User: The target is the Co2+/Mg2+ efflux protein ApaG from a Flavobacteriales bacterium.

Target sequence: MESLTTEGVEVTVKNNFEEELSDPTKPEFIFSYQISIKNDNNYPIQLLSRKWFVFDSKGDHYEVEGNGVIGKQPKLNPENSHKYESGTSLTSPIGRMRGYYIMENMISKEKFKVYIPEFDLIAPFVLN

Starting nanobody, numbered sequentially: EVQLVESGGGLVQAGGSLRLSCVASGITDWRFPFAWYRQPPGNERDWVATIALRSTDYADSVKGRFTVSRDNAKNTLYLQMNSLEPEDTATYYCWDDENQIWGQGTLVTVSS

This is the structural model for those sequences.
Amino acid sequence: MESLTTEGVEVTVKNNFEEELSDPTKPEFIFSYQISIKNDNNYPIQLLSRKWFVFDSKGDHYEVEGNGVIGKQPKLNPENSHKYESGTSLTSPIGRMRGYYIMENMISKEKFKVYIPEFDLIAPFVLN
Amino acid sequence: EVQLVESGGGLVQAGGSLRLSCVASGITDWRFPFAWYRQPPGNERDWVATIALRSTDYADSVKGRFTVSRDNAKNTLYLQMNSLEPEDTATYYCWDDENQIWGQGTLVTVSS
Repeated sequence: MESLTTEGVEVTVKNNFEEELSDPTKPEFIFSYQISIKNDNNYPIQLLSRKWFVFDSKGDHYEVEGNGVIGKQPKLNPENSHKYESGTSLTSPIGRMRGYYIMENMISKEKFKVYIPEFDLIAPFVLN
Repeated sequence: EVQLVESGGGLVQAGGSLRLSCVASGITDWRFPFAWYRQPPGNERDWVATIALRSTDYADSVKGRFTVSRDNAKNTLYLQMNSLEPEDTATYYCWDDENQIWGQGTLVTVSS
């Protein structure tokens, strides 16, 4: 589990290798990740978009971006959290993800980046 | 080029049930999040349910009445809707978060 705070917004990430959904012979390695976003500021914020950088040790560095998370642009009042789950597919049992959200201060209307902590995607069998 | 096609909408009496389907016509990865939304006549599109690999979640207004599920072999997402109320009348859309696409929608009308 990794955690990072940017401008009063805490992002926590936990991930799992999904062995039952993975197939090393294709190859295809599936990971799930759970994200918690907490607003420690004294003003409300809104998540507008996300950008991910995905590293696959066998393949390329590639990017994923879009509006919101799972079709939502959550508004977070002070001390509120938003949690969601997503996943990724690698062609190697080893990879890494990092990224950021674009947030808006709902009072000032200023936009700012909130960084997602970098985390490793490692299938357990690689560690032996 | 993933496309999502919803079906199963129609006219149903209050208290009745419907099962909506969302079929992908391309390469999708159903292991990643999908969601159902609905747009009541003259209103904004509202979130209904999300299915992710390890979890499901529902809007308060549908908890206990609606169930989201999927059949990976058929590339199909389902929304089972029970105990339907007139307030459930809307066009229902599926959302593929990985590909950032909406389906075309299927109309559900619940009459009293």

Expert: All structures and binding outcomes here are computed predictions, not measurements.

User: What happens with Leu53 to Val and Ser55 to Thr, in CDR2?

Expert: This variant is a far better predicted binder and becomes the running best. Leu53 lay against target Glu18 and Leu21; Val keeps Glu18 and reaches Ser32, though its backbone hydrogen bond to target Glu85 goes. Thr55 preserves serine's hydrogen bonds to Glu85. Both newcomers are beta-branched, which may suit binding alongside a target strand.

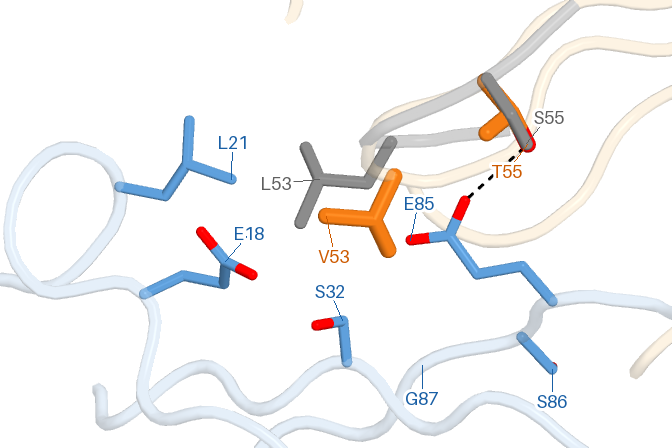
Leu53 to Val and Ser55 to Thr near target Glu18, Ser32 and Glu85, with old side chains gray, new ones orange and target residues blue. Each close-up shows one of several predicted models, with close polar atoms joined by dashes; some don't hold up in repeat predictions, and the text doesn't count them.

User: And Asp29 to Glu in CDR1, with Asp97 to Glu and Glu98 to Tyr in CDR3?

Expert: They are predicted to be harmful. Glu97 keeps the salt bridge to target Arg50 but loses hydrogen bonds to Arg50 and Gly71, perhaps because it is too long. Tyr98 gives up glutamate's contact with target Val64, and position 29 hardly engages either way.

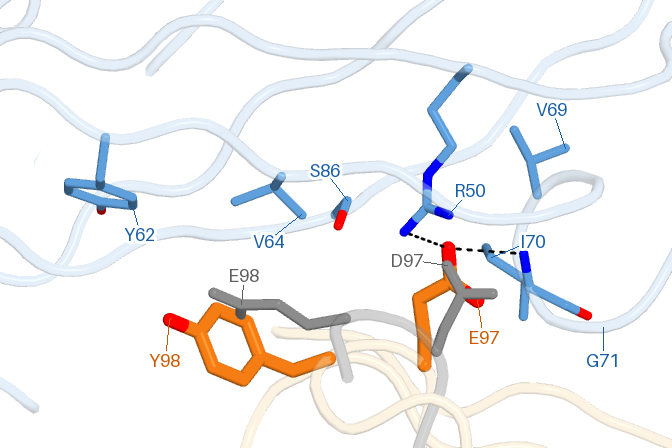
Asp97 to Glu and Glu98 to Tyr near target Arg50, Val64 and Ile70.

User: What about Ala52 to His in CDR2, Asp97 to Val and Gln100 to Lys in CDR3?

Expert: Predicted binding is much poorer, with no reliable placement on the target. Ala52 rested against target Glu85, and Gln100 hydrogen-bonded to the backbone of target Asn67. Valine cannot replace Asp97's salt bridge, though any of the three mutations could be responsible.

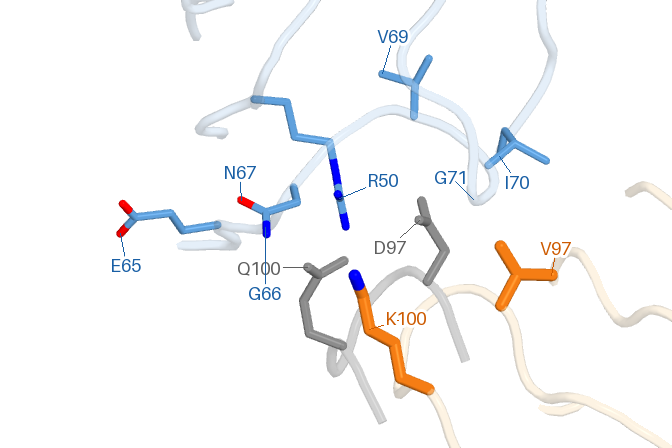
Asp97 to Val and Gln100 to Lys near target Arg50, Asn67 and Ile70.

User: How do Pro33 to Lys in CDR1 and Glu98 to Ala fare?

Expert: The variant is a poorer predicted binder. Lys33 retains proline's contacts with target Ile70 and Ser86, even adding a hydrogen bond, but Ala98 only grazes target Val64. Losing that packing, or proline's rigidity, may outweigh the gain.

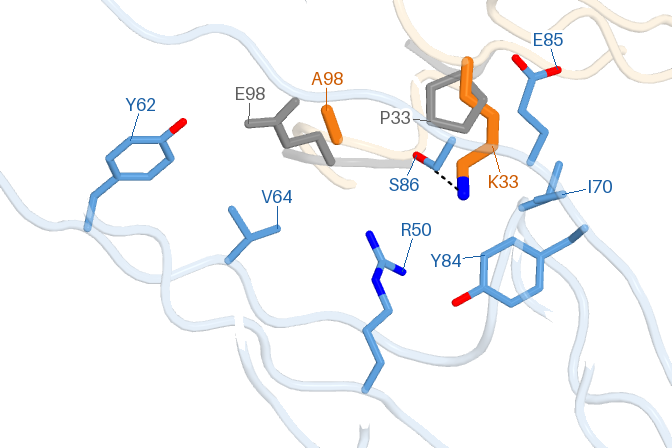
Pro33 to Lys and Glu98 to Ala near target Val64, Ile70 and Ser86.

User: Suppose we take Phe32 to Asn in CDR1, with Thr50 to Ser and Arg54 to Ser in CDR2?

Expert: That is predicted to be harmful. Phe32 covered target Ile30, Gly87 and Thr88, whereas Asn finds no lasting contact. Ser50 nearly loses target Ile70, and Ser54 trades the salt bridge with target Glu18 for another hydrogen bond to Glu85. Reduced packing is a plausible cause.

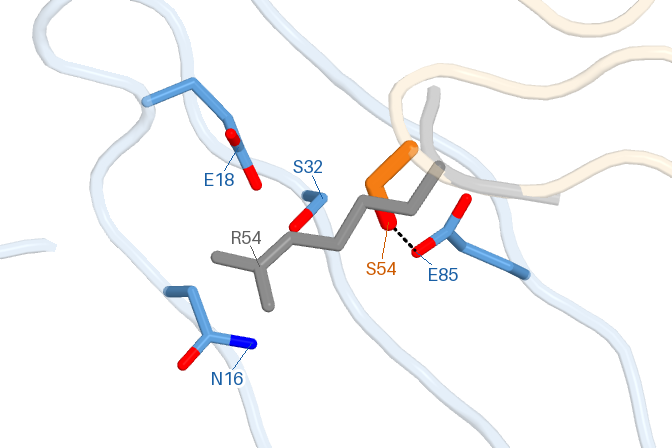
Arg54 to Ser near target Asn16, Glu18 and Glu85.

User: What of Arg31 to Lys in CDR1, with Asp97 to Leu?

Expert: The pair is predicted to be very harmful, and the binding pose becomes uncertain. Lysine keeps the charge that paired Arg31 with target Glu28. Leucine removes the one facing target Arg50, making it the likelier culprit.

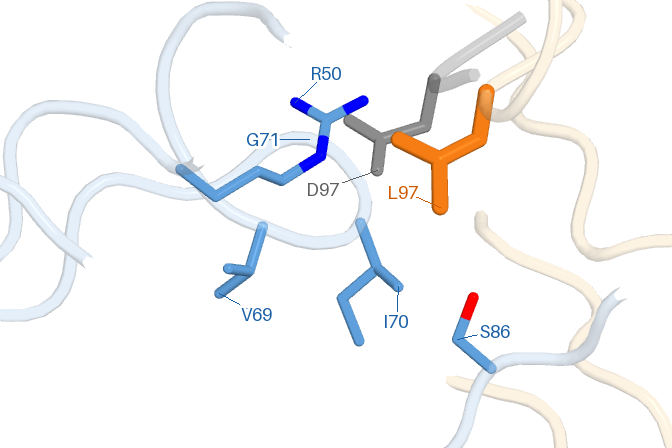
Asp97 to Leu near target Arg50, Ile70 and Gly71.

User: And Asp97 to Ser with Gln100 to Arg?

Expert: This is a far poorer predicted binder, without a dependable pose. The mutations remove a negative charge and add a positive one to CDR3, which may be unwelcome near target Arg50.

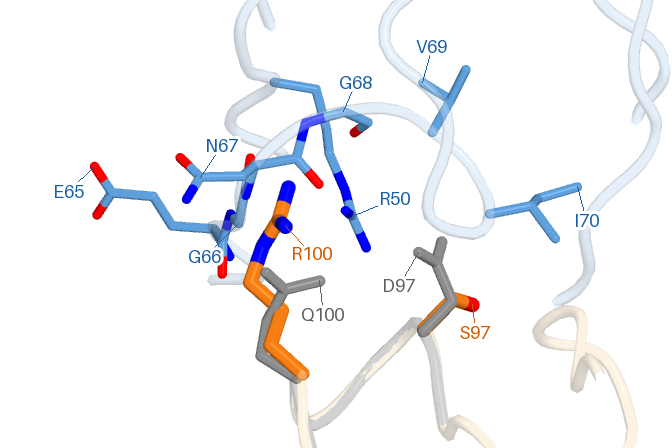
Asp97 to Ser and Gln100 to Arg, laid onto the earlier pose, near target Arg50, Gly66 and Asn67.

User: What do Arg31 to Lys, Pro33 to Tyr and Val53 to Tyr do?

Expert: They are predicted to be strongly harmful, leaving no credible complex. Pro33 sat against target Ile70 and Ser86, and Val53 against target Glu18 and Ser32. Aromatic rings may be too bulky for these spots.

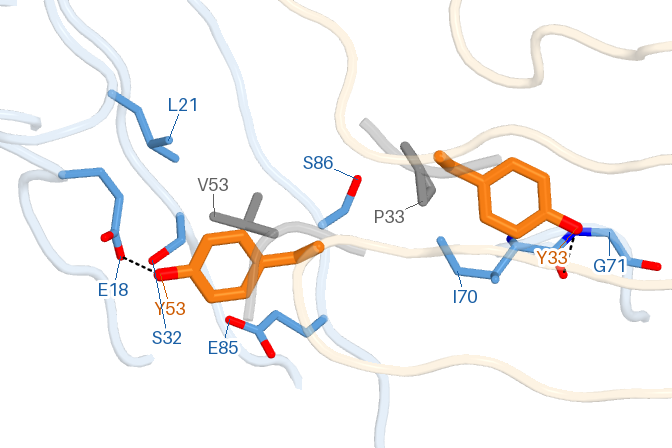
Pro33 to Tyr and Val53 to Tyr near target Glu18, Ser32, Ile70 and Ser86.

User: How about Phe32 to Asn with Pro33 to Ile?

Expert: The variant is a much poorer predicted binder, and its placement is unresolved. It removes both the ring covering target Gly87 and Thr88 and the neighboring proline, which may have held CDR1 in shape.

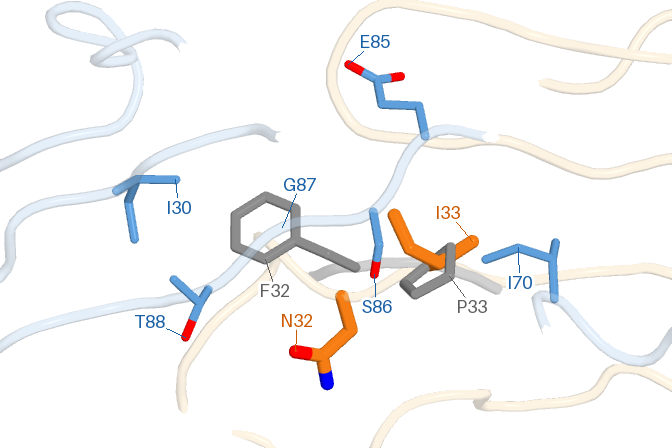
Phe32 to Asn and Pro33 to Ile near target Ile70, Gly87 and Thr88.

User: What follows from Arg54 to Thr and Gln100 to Asp?

Expert: Predicted binding is far poorer. Thr54 hydrogen-bonds to target Glu85 but abandons Asn16 and Glu18. Asp100 loses glutamine's hold on target Gly66 and Asn67, perhaps for lack of reach. The binder's Tyr37 and Asp97 also lose hydrogen bonds to the target's Ile70–Gly71 loop.

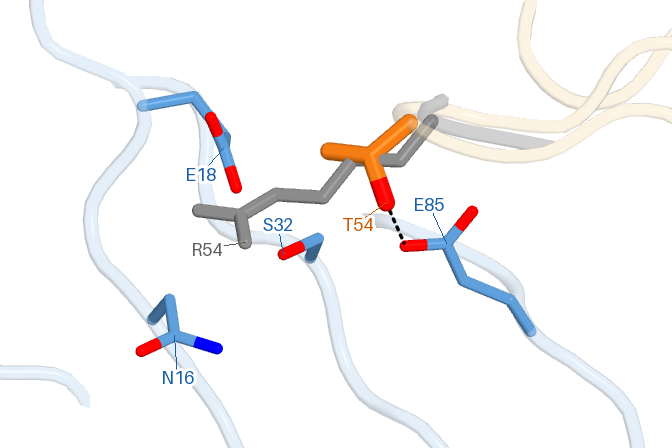
Arg54 to Thr near target Asn16, Glu18 and Glu85.

User: And Asp29 to Asn with Phe32 to Leu?

Expert: These are predicted to be helpful, giving a new running best. Asp29 only brushed target Ser89, while Asn hydrogen-bonds to both Ser89 and Glu28, plausibly because it escapes repulsion from that glutamate. Leu32 loses target Ile30 but still covers Gly87 and Thr88.

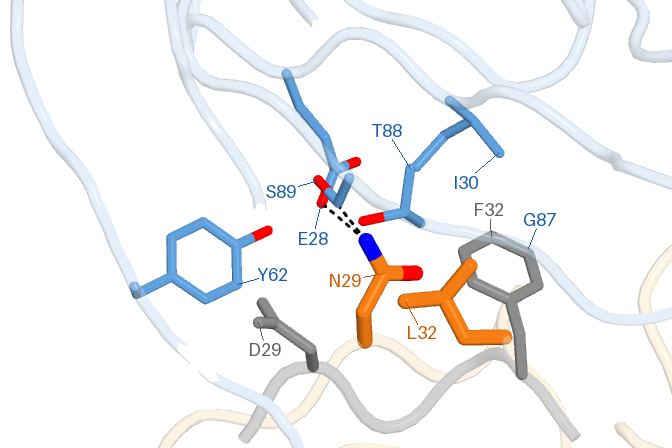
Asp29 to Asn and Phe32 to Leu near target Glu28, Gly87, Thr88 and Ser89.

User: What about Arg31 to Lys with Arg54 to Val?

Expert: This better predicted binder takes over as the running best. Arg31 was by now touching only target Leu21; Lys hydrogen-bonds to that residue's backbone, meets Ile30 and forms a salt bridge with Glu28, despite nearby target Lys26. Val54 still touches target Glu18 and keeps the backbone bond to Glu85, so arginine's salt bridge seems dispensable.

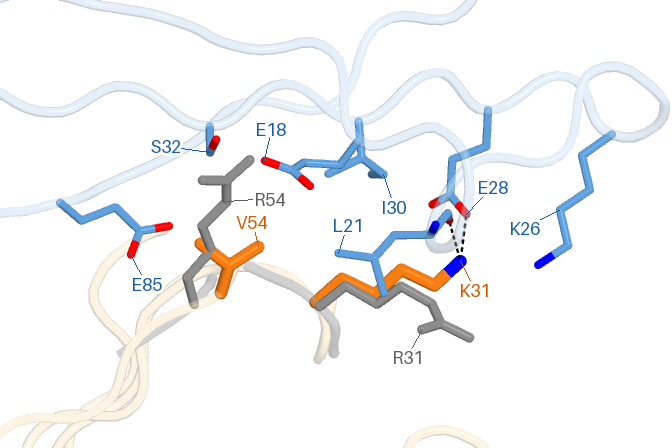
Arg31 to Lys and Arg54 to Val near target Glu18, Leu21, Glu28 and Glu85.

User: How do Phe34 to His in CDR1 and Asp97 to Ser compare?

Expert: They make a poorer predicted binder. Neither residue at 34 holds a target contact. Ser97 loses the salt bridge to target Arg50 and the hold on Ile70, the more likely explanation.

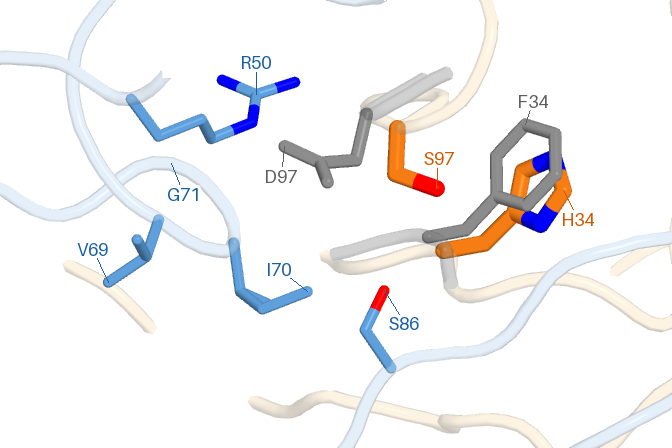
Phe34 to His and Asp97 to Ser near target Arg50 and Ile70.

User: And Val53 to Pro with Gln100 to Asp?

Expert: The combination is predicted to be harmful. Pro53 touches more of the target's Glu85–Gly87 strand but loses the backbone hydrogen bond Val53 had by now formed with Glu85; proline has no amide hydrogen to donate. Asp100 again lets go of target Gly66 and Asn67.

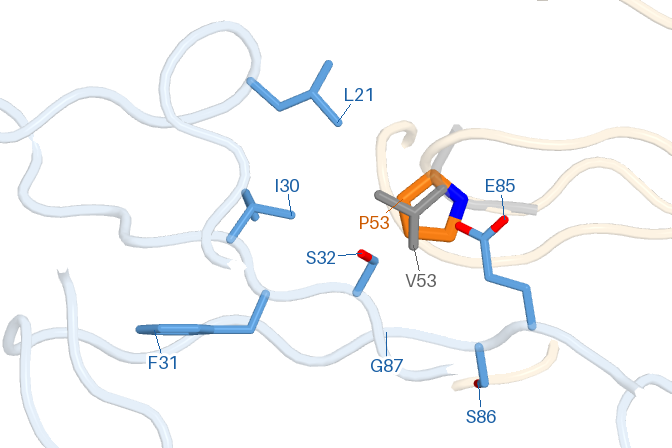
Val53 to Pro near target Ser32, Glu85, Ser86 and Gly87.

User: What happens with Trp30 to Phe and Ala35 to Val in CDR1, plus Thr50 to Met?

Expert: They are predicted to be helpful and join the running best. Val35 presses on target Ile70, which alanine scarcely reached, and Met50 keeps threonine's contact there. Framework Trp47 replaces Tyr37 in hydrogen-bonding to Ile70's backbone. Position 30 stays uninvolved, so fuller hydrophobic cover of Ile70 is a reasonable explanation.

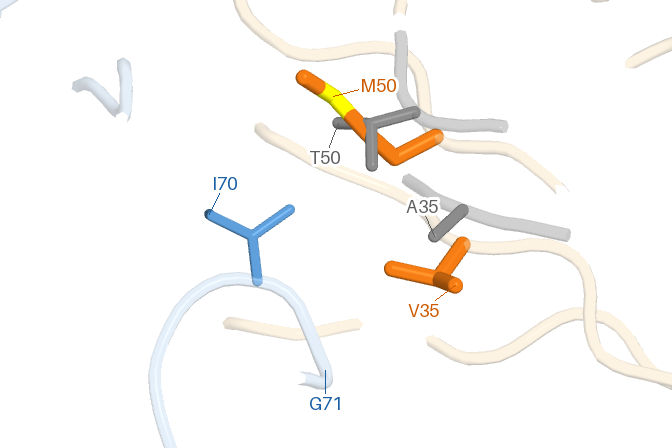
Ala35 to Val and Thr50 to Met near target Ile70 and Gly71.

User: And Leu32 to Phe with Val53 to Ile?

Expert: That variant is a far poorer predicted binder. Phe32 adds contacts with target Ile30 and Ser89, and Ile53 with target Glu18 and Gly87, while Lys31 loses some packing against target Glu28. The contacts do not explain so large a drop.

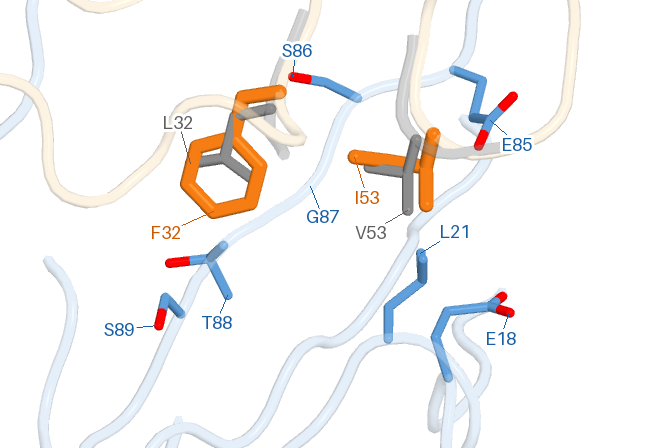
Leu32 to Phe and Val53 to Ile near target Glu18, Gly87, Thr88 and Ser89.

User: Which design is best overall?

Expert: The one carrying Asn29, Phe30, Lys31, Leu32, Val35, Met50, Val53, Val54 and Thr55. It is a far better predicted binder than the start, with a confidently modelled interface.

Its sequence: EVQLVESGGGLVQAGGSLRLSCVASGITNFKLPFVWYRQPPGNERDWVAMIAVVTTDYADSVKGRFTVSRDNAKNTLYLQMNSLEPEDTATYYCWDDENQIWGQGTLVTVSS

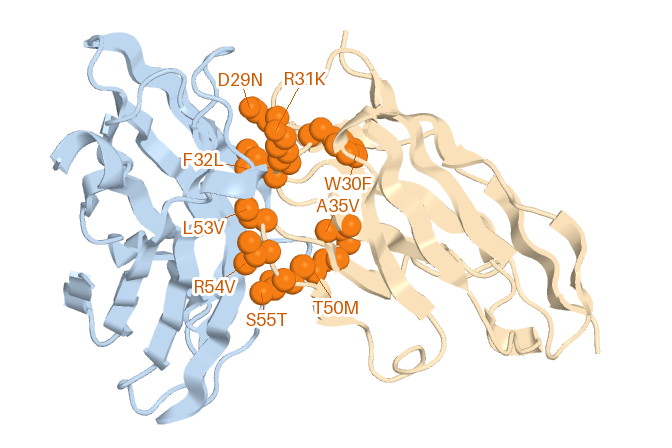
The final complex, with target pale blue, binder pale orange and side chains that differ from the start as orange spheres.

User: What does this target want from a binder?

Expert: Mutations always came in groups, so individual preferences are inferred. The predictions favor enclosing the target's Ile70–Gly71 loop with Pro33, Val35, Met50 and the aromatic Tyr37, Trp47 and Trp95. They favor compact, beta-branched residues at binder positions 53 to 55, with backbone bonds to target Glu85 and a hydroxyl at 55.

In CDR1, they favor neutral Asn29 and positive Lys31 near target Glu28, and leucine at 32 over target Gly87 and Thr88. In CDR3, they favor Asp97 facing target Arg50, Glu98 against Val64 and Gln100 reaching Asn67's backbone.

Every variant replacing Pro33, Asp97, Glu98 or Gln100 is a poorer predicted binder. The predictions also argue against asparagine at 32, and against proline or anything larger than valine at 53.